# Substitutions in a minibinder against a PTS EIIA domain protein

The target was a PTS EIIA type-2 domain-containing protein from the Klebsiella/Raoultella group.

Target sequence: MFGEVGNLLYRHGFVESTYLSALISREENNPTAMQLERIGVAIPHVDVEHIKEEKLVVVTCPEGIEFKQAEDPDEVMSVQVIFFLLLKEKDAHIDFLMKMIGLFRQTDKMDAILKASSPSVVKTLLEEVIN

Starting minibinder sequence: HAVFIRPFKHKRRKYSKRIRALLEYAYDVLFKLMVAIFRVLRALNADDDDDEDARARYRRLLDSLLERAERVGANALAAVKNADDDDDDDDDD

Here is the predicted structure of the unmutated complex.
Amino acid sequence: MFGEVGNLLYRHGFVESTYLSALISREENNPTAMQLERIGVAIPHVDVEHIKEEKLVVVTCPEGIEFKQAEDPDEVMSVQVIFFLLLKEKDAHIDFLMKMIGLFRQTDKMDAILKASSPSVVKTLLEEVIN
Amino acid sequence: HAVFIRPFKHKRRKYSKRIRALLEYAYDVLFKLMVAIFRVLRALNADDDDDEDARARYRRLLDSLLERAERVGANALAAVKNADDDDDDDDDD
């Protein structure tokens, strides 16, 4: 899954050629997945030097994808909503985390993101939180 | 499904090496607080059938973690804003 997303982002010109290997390594060494009330989420990201264009990339997978748990990397968990952070400044990462703590506590909104019928619904739900 | 969303609106800022180190440290702390917050939330939802003392402890811990996360994040962002005003004139001459 990381390979497919990384190649897509590279083809779009959003990331440097070093992005995919850095993404795999950072998630392996510093897992980001956590279990919320009803769904698992992950926020895979890299150091800012790997990013060309700032984006928030949201991937939903109702059937789940296996990730290592942030709190216990020896354990794995099923993740249904993945946020790929393409941010060029470290304070943007901090601002994102602060906003995501609020969002991740809203179980009904997280369910709506996972069940969204189109990308525009996801954008609307997230822009309400982010902006 | 993949969705591309424009990120948060923010201004590009020049960071000193010291501010970058501060932000990296603050990020690490904030992420760990986030993980702890959701661990405590799961514990409150799963394991508080008959143990009022444990539930009260987890609730106080949750409130403390949320306050610390807000403080860590806000202080880091404020440090960036304040550094923009004057930090180019450090004493490296």

All structures and binding outcomes described here came from a model, and none was measured.

## 1. Arg42Asn

The first candidate, Arg42Asn, left predicted affinity about where it had been. In the binder's first helix, Arg42 had rested against target Gln35, hydrogen-bonded to its backbone and formed a salt bridge with target Glu71. The short, neutral asparagine kept only the hydrogen bond, and a distant one between binder His10 and target Glu54 also disappeared. The salt bridge apparently contributed little, as is common for charge pairs that compete with water. The starting design remained the parent sequence.

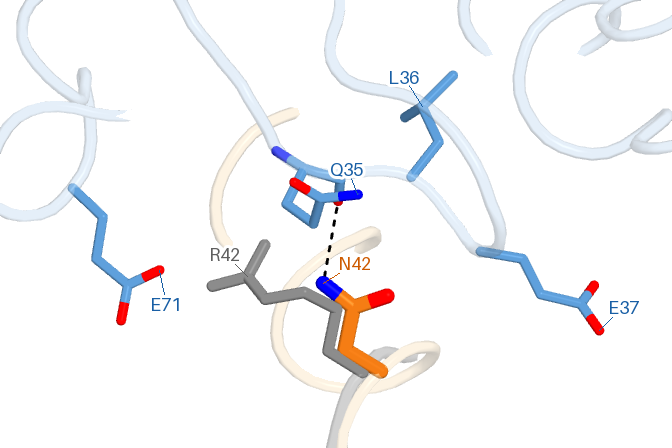
Arg42Asn near target Gln35 and Glu71, with the old side chain in gray, the new one in orange and target residues in blue. Dashes in these pictures mark polar contacts in a single prediction; the discussion ignores those that don't recur across predictions.

## 2. Leu30Trp

With Leu30Trp, the candidate underperformed in silico by a wide margin and was dropped. Leu30, also in the first helix, had lain against Ile94 and Leu97, a hydrophobic patch on a target helix. The model could not place the tryptophan variant reliably, so there were no new contacts to compare. A reasonable inference is that the large, rigid indole did not fit where leucine had sat between the helices.

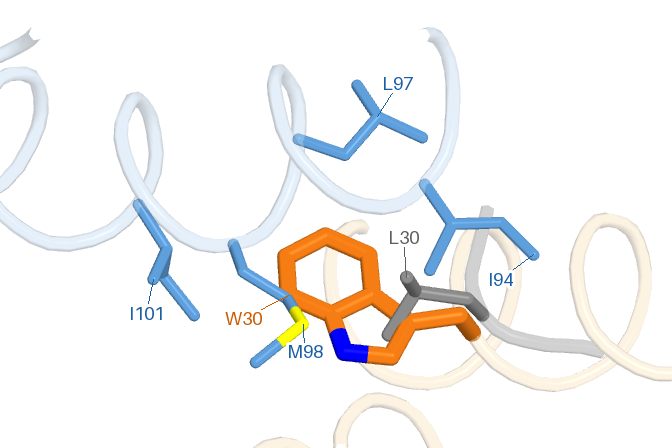
Leu30Trp beside target Ile94, Leu97, Met98 and Ile101.

## 3. Phe4Val

Phe4Val made no appreciable difference to predicted affinity. Position 4 lay in the binder's first strand, which paired with the target strand running through Leu56, Val58 and Thr60. The phenylalanine had reached target Leu8, Leu9, His12, Phe14 and Val57, whereas valine met only Lys55 and Val57. Binder His10 again lost its hydrogen bond to target Glu54. Valine's preference for strands may have offset the smaller contact surface. The parent sequence was retained.

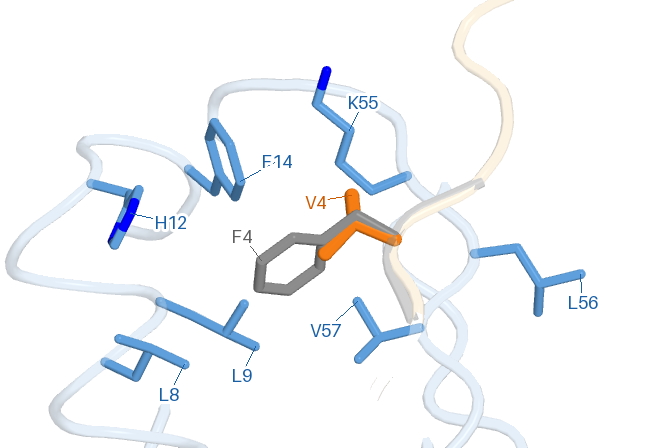
Phe4Val among target Leu8, Leu9, His12, Phe14, Lys55 and Val57.

## 4. Phe31Tyr and Ala74Gly

The candidate combining Phe31Tyr and Ala74Gly performed on a par with the parent sequence in silico, and neither substitution was kept. Phe31, in the first helix, had nestled among target Thr32, Met34, Ile43, Ala70 and Leu97. Tyrosine preserved most of that arrangement, giving up Ala70 and adding a hydrogen bond to the Thr32 backbone. In the second helix, position 74 only grazed target Met98 as either alanine or glycine. Both substitutions seemed tolerated, although a gain from the hydroxyl could have been masked by glycine's tendency to destabilize helices.

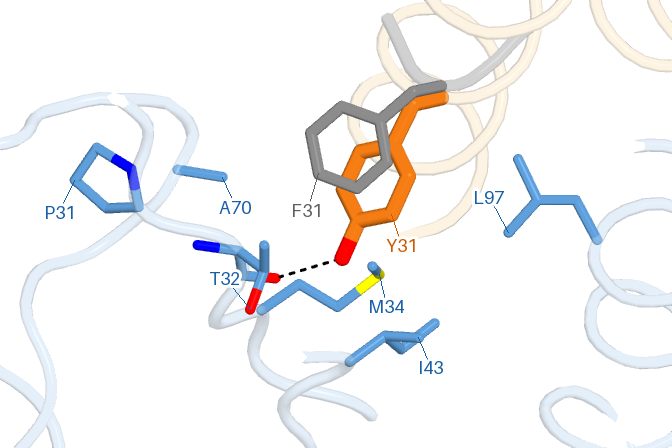
Phe31Tyr surrounded by target Thr32, Met34, Ile43, Ala70 and Leu97.

## 5. Ala2His

Predicted affinity increased with Ala2His, and this candidate became the parent sequence. Ala2, near the start of the binder's strand, had made only glancing contact with target Val58 and Val59. Histidine did much the same, additionally brushing target Pro119. Such faint contacts did not explain the gain.

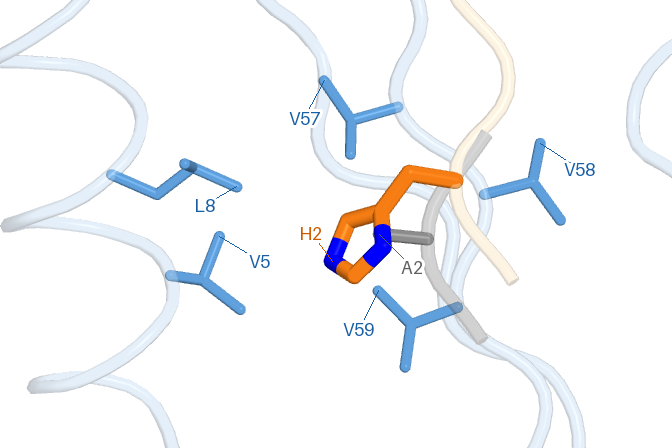
Ala2His near target Val57, Val58 and Val59.

## 6. Phe4Val and Phe8Val

Together, Phe4Val and Phe8Val were expected to enhance affinity, and both were carried forward. In the parent sequence, Phe4 had contacted target Val57, while Phe8, in the loop after the strand, had no consistent partner. Now Val4 formed a backbone hydrogen bond with target Val58 and turned its side chain toward Pro119, Val122 and Lys123 on a target helix. Val8 settled against target Glu54, Lys55, Leu56 and Leu87. Binder His2 gained a backbone pairing with target Thr60, plus contacts with Ser118 and Pro119.

The strand had slipped by one residue relative to the starting design, where His1 had paired with target Thr60 and Val3 with target Val58. Because side chains alternate sides along a strand, this shift reversed which ones faced the target helix. The new register may have underlain the gain, but neither valine could take the credit individually: Phe4Val alone had been neutral in an earlier parent sequence, and Phe8Val was never tried by itself.

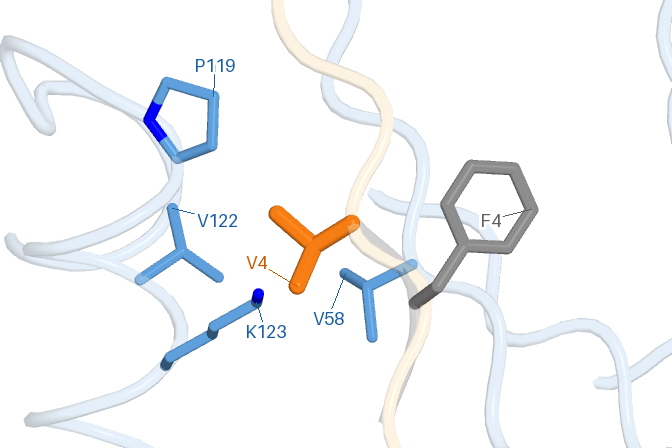
Phe4Val with target Val58, Pro119, Val122 and Lys123, showing the old binder superimposed on the new pose.

## 7. Val4Gln and Ile37Lys

A candidate carrying Val4Gln and Ile37Lys was far less likely to bind, by the model, and was discarded. Gln4 kept the backbone bond to target Val58 and still touched Pro119 and Val122, but it lost Lys123. Nearby, binder His2 lost a hydrogen bond to target Thr60, another to Ala116, and its contact with Ser118. In the first helix, Ile37 had leaned on target Ile101; the lysine instead lay against target Arg105, bringing positive charges together. Each substitution put a polar side chain at a hydrophobic contact, so either or both could have been responsible.

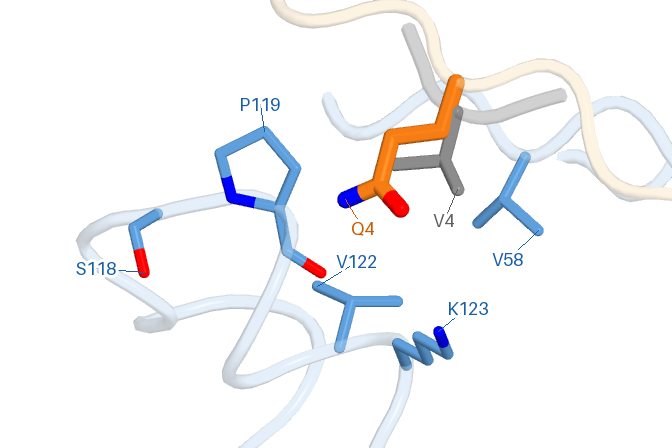
Val4Gln alongside target Val58, Ser118, Pro119, Val122 and Lys123.

## 8. Tyr15Gln and Phe38His

The pair Tyr15Gln and Phe38His was expected to reduce affinity and was not adopted. Tyr15, in the loop before the first helix, had lain against target Glu89 and Asp91 and hydrogen-bonded to both; glutamine retained only the bond to Asp91. Phe38, in that helix, had covered target Leu36, Ile101, Phe104 and Arg105, but the smaller, more polar histidine reached only Leu36 and Phe104. Some contacts in and around the binder's strand also fell away. Poorer burial at position 38 was a plausible cause, though it could not be separated from the loss of the tyrosine ring.

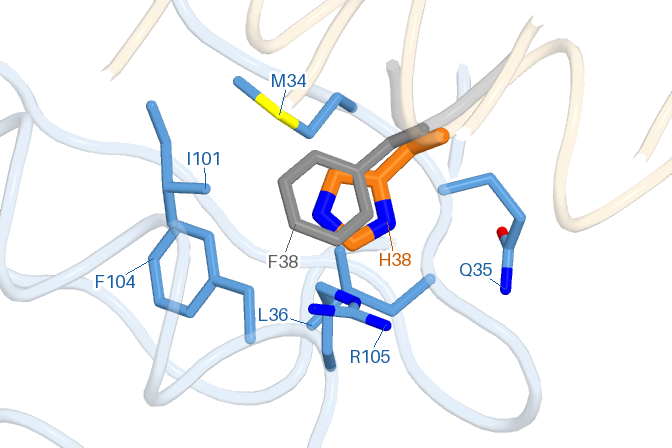
Phe38His facing target Leu36, Ile101, Phe104 and Arg105.

## 9. Tyr27Leu

Predicted affinity held roughly steady with Tyr27Leu, so the parent sequence stood. From the first helix, Tyr27 had hydrogen-bonded to target His45 and contacted His45, Lys90, His93, Ile94 and Leu97. Leucine kept His93, Ile94 and Leu97, while binder Tyr15, Leu23 and Phe31 each lost a little contact. This suggested that covering the target helix mattered more here than the hydroxyl's bond to His45.

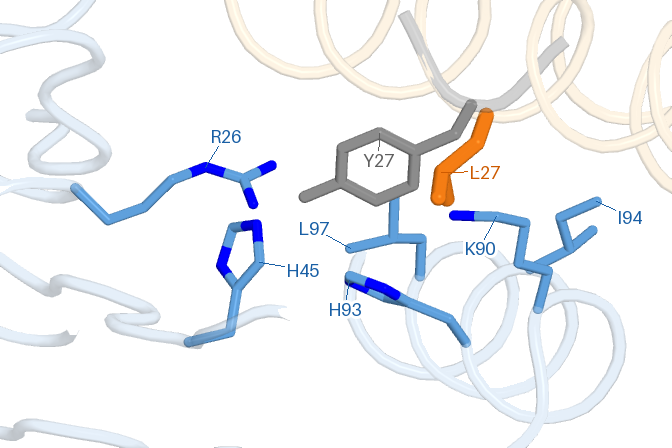
Tyr27Leu next to target His45, Lys90, His93, Ile94 and Leu97.

## 10. Val4Asp

Val4Asp decreased predicted affinity, and valine stayed in the parent sequence. Like glutamine before it, aspartate preserved the backbone bond to target Val58 and the contacts with Pro119 and Val122, while losing Lys123. It formed no salt bridge with that lysine. The likely costs were a carboxylate held against nonpolar side chains and aspartate's poor fit to strands. With only one substitution involved, this was more direct evidence that the site preferred a hydrophobic residue.

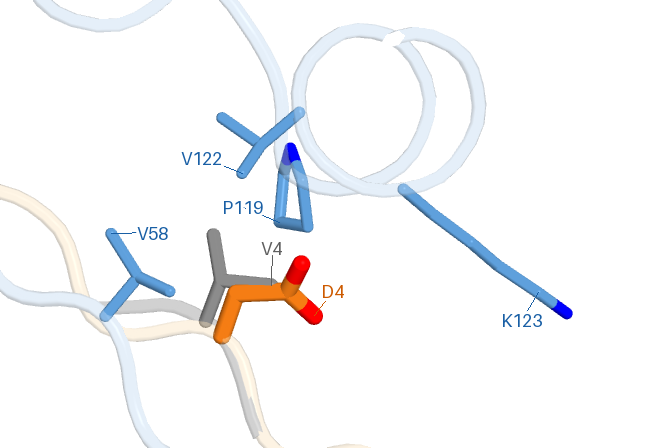
Val4Asp beside target Val58, Pro119, Val122 and Lys123.

## 11. Leu66Ala

The Leu66Ala candidate was about as likely to bind as the parent sequence, by the model, and did not replace it. Leu66 had extended from the second helix to target Arg105, which alanine could scarcely reach. Farther away, binder Tyr15 lost its packing against target Glu89 and its hydrogen bond to Asp91. These contacts appeared to be dispensable.

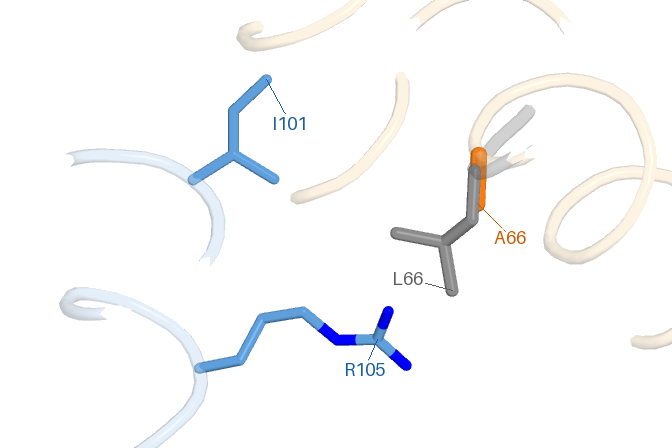
Leu66Ala opposite target Ile101 and Arg105.

## 12. Arg6Leu

Arg6Leu outperformed the parent sequence in silico and took its place. Arg6, in the binder's strand, had paired through its backbone with target Leu56 and rested against that residue. Leucine kept both interactions and added contacts with Lys123 and Leu126 on the target helix. In the shifted register, position 6 occupied the spot that Ile5 had held in the starting design. Leucine probably helped by restoring hydrophobic packing there and by removing a positive charge from the neighborhood of target Lys123.

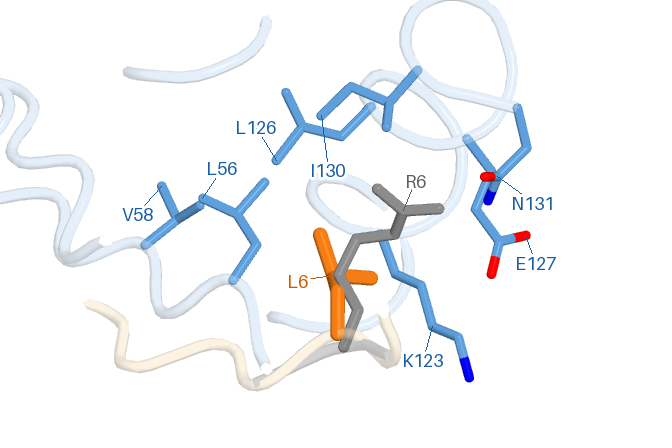
Arg6Leu among target Leu56, Val58, Lys123 and Leu126.

## 13. Leu6Ile

Leu6Ile brought no real change in predicted affinity, and leucine was retained. Isoleucine made the same backbone bond to target Leu56 and the same contacts with Leu56, Lys123 and Leu126. Elsewhere, binder Tyr15 traded its packing against target Asp91 for a hydrogen bond to the Lys90 backbone. Position 6 seemed to need an aliphatic side chain of about this size, with little regard for its branching.

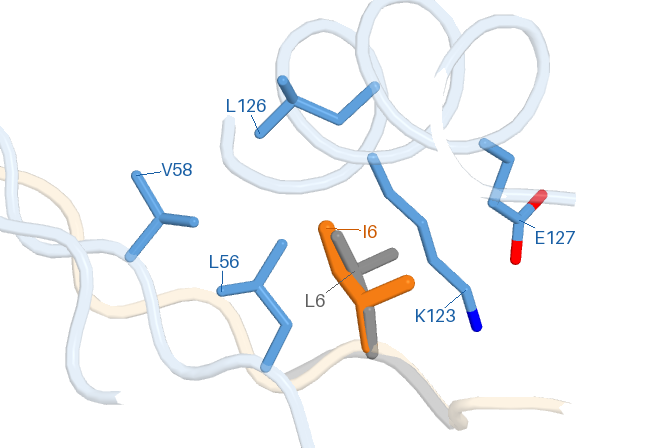
Leu6Ile with target Leu56, Val58, Lys123 and Leu126.

## 14. Arg42Lys

In silico, Arg42Lys came out about level with the parent sequence, which was kept. Lysine conserved the charge but made no lasting target contact, losing both arginine's interactions with target Gln35 and its salt bridge to Glu71. Binder Arg39 came into contact with Glu71 and may have partly compensated. Taken with the asparagine result, this implied that little depended on position 42.

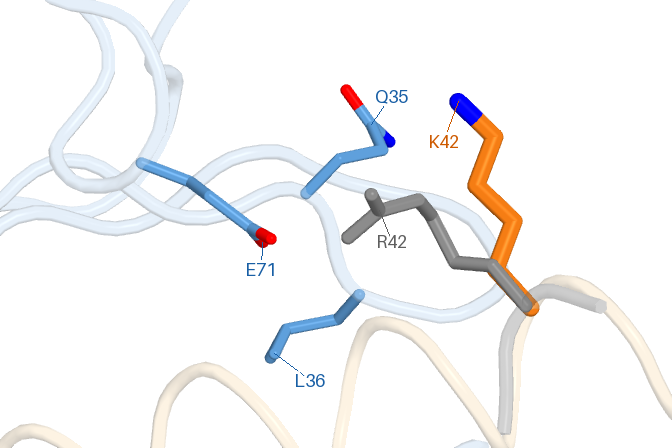
Arg42Lys near target Gln35, Leu36 and Glu71.

## 15. His2Asn

His2Asn left predicted affinity essentially unchanged and was not carried forward. Asparagine reproduced histidine's hydrogen bonds to target Thr60 and to the Ala116 backbone, along with the Ser118 contact, and lost only Pro119. The Thr60 bonds used the binder's main chain, and either side chain can donate a hydrogen bond, which probably made the imidazole ring unnecessary in this register.

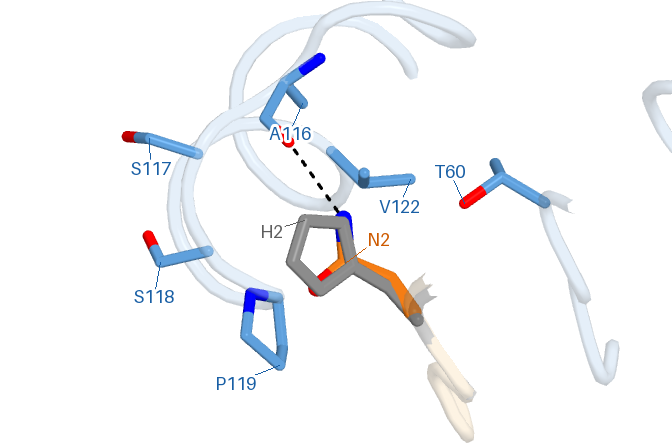
His2Asn beside target Thr60, Ala116, Ser118 and Pro119.

## 16. Arg12Glu

The charge reversal Arg12Glu neither outperformed nor underperformed the parent sequence in silico, and it was not adopted. Arg12, in the loop after the strand, had lain against the similarly charged target Lys88. Glutamate instead sat close to target Glu89, apparently exchanging one repulsion for another. Binder Leu6 and Lys9 gained contacts with target Ile130, while binder His2 lost some with target Thr60, Ala116 and Ser118, so these shifts may also have canceled out.

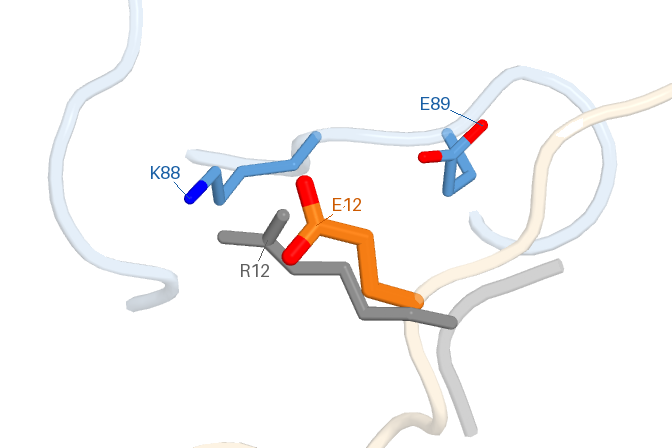
Arg12Glu near target Lys88 and Glu89.

## The final design and what the predictions favor

The best design was the candidate from step 12, carrying Ala2His, Phe4Val, Arg6Leu and Phe8Val. It far outperformed the starting design in silico, and the model was confident in its interface.

Final sequence: HHVVILPVKHKRRKYSKRIRALLEYAYDVLFKLMVAIFRVLRALNADDDDDEDARARYRRLLDSLLERAERVGANALAAVKNADDDDDDDDDD

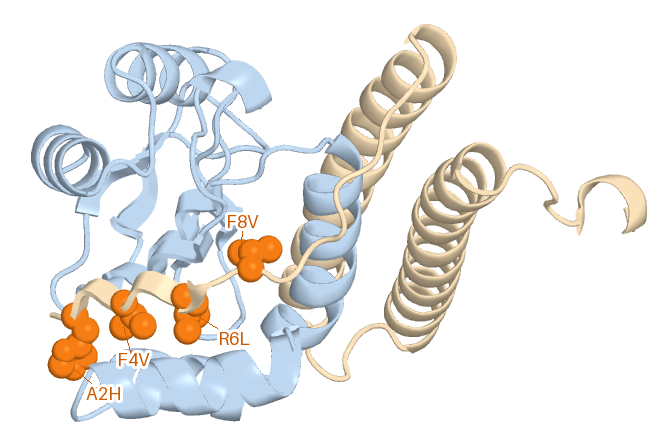
The whole final complex, with the target in pale blue, the binder in pale orange and the side chains that differ from the start as orange spheres.

Two parts of the binder carried the modelled interface. One was the strand paired with target Leu56, Val58 and Thr60, in or beside which every retained substitution lay. Here the predictions favored valine at binder position 4, facing target Pro119 and Val122, and leucine or isoleucine at position 6, facing target Leu126. Histidine or asparagine served at position 2, and valine at position 8 was favored as part of a pair with Val4.

The other was the first helix, whose hydrophobic face covered target Ile94, Leu97, Ile101 and Phe104. The predictions favored keeping binder Leu30 and, less certainly because they were changed only in pairs, Ile37 and Phe38. Position 27 accepted tyrosine or leucine, and position 31 appeared to accept phenylalanine or tyrosine. Binder Leu23 and Met34 also contacted this target helix but were never varied. The substitutions tried at positions 12, 42 and 66 made little predicted difference.

The predictions argued against tryptophan at binder position 30, aspartate at position 4 and arginine at position 6. More tentatively, they disfavored glutamine at 4, lysine at 37 beside target Arg105, and histidine at 38. Overall, they favored regular backbone pairing supported by well-fitted hydrophobic side chains, with little reliance on individual charged contacts.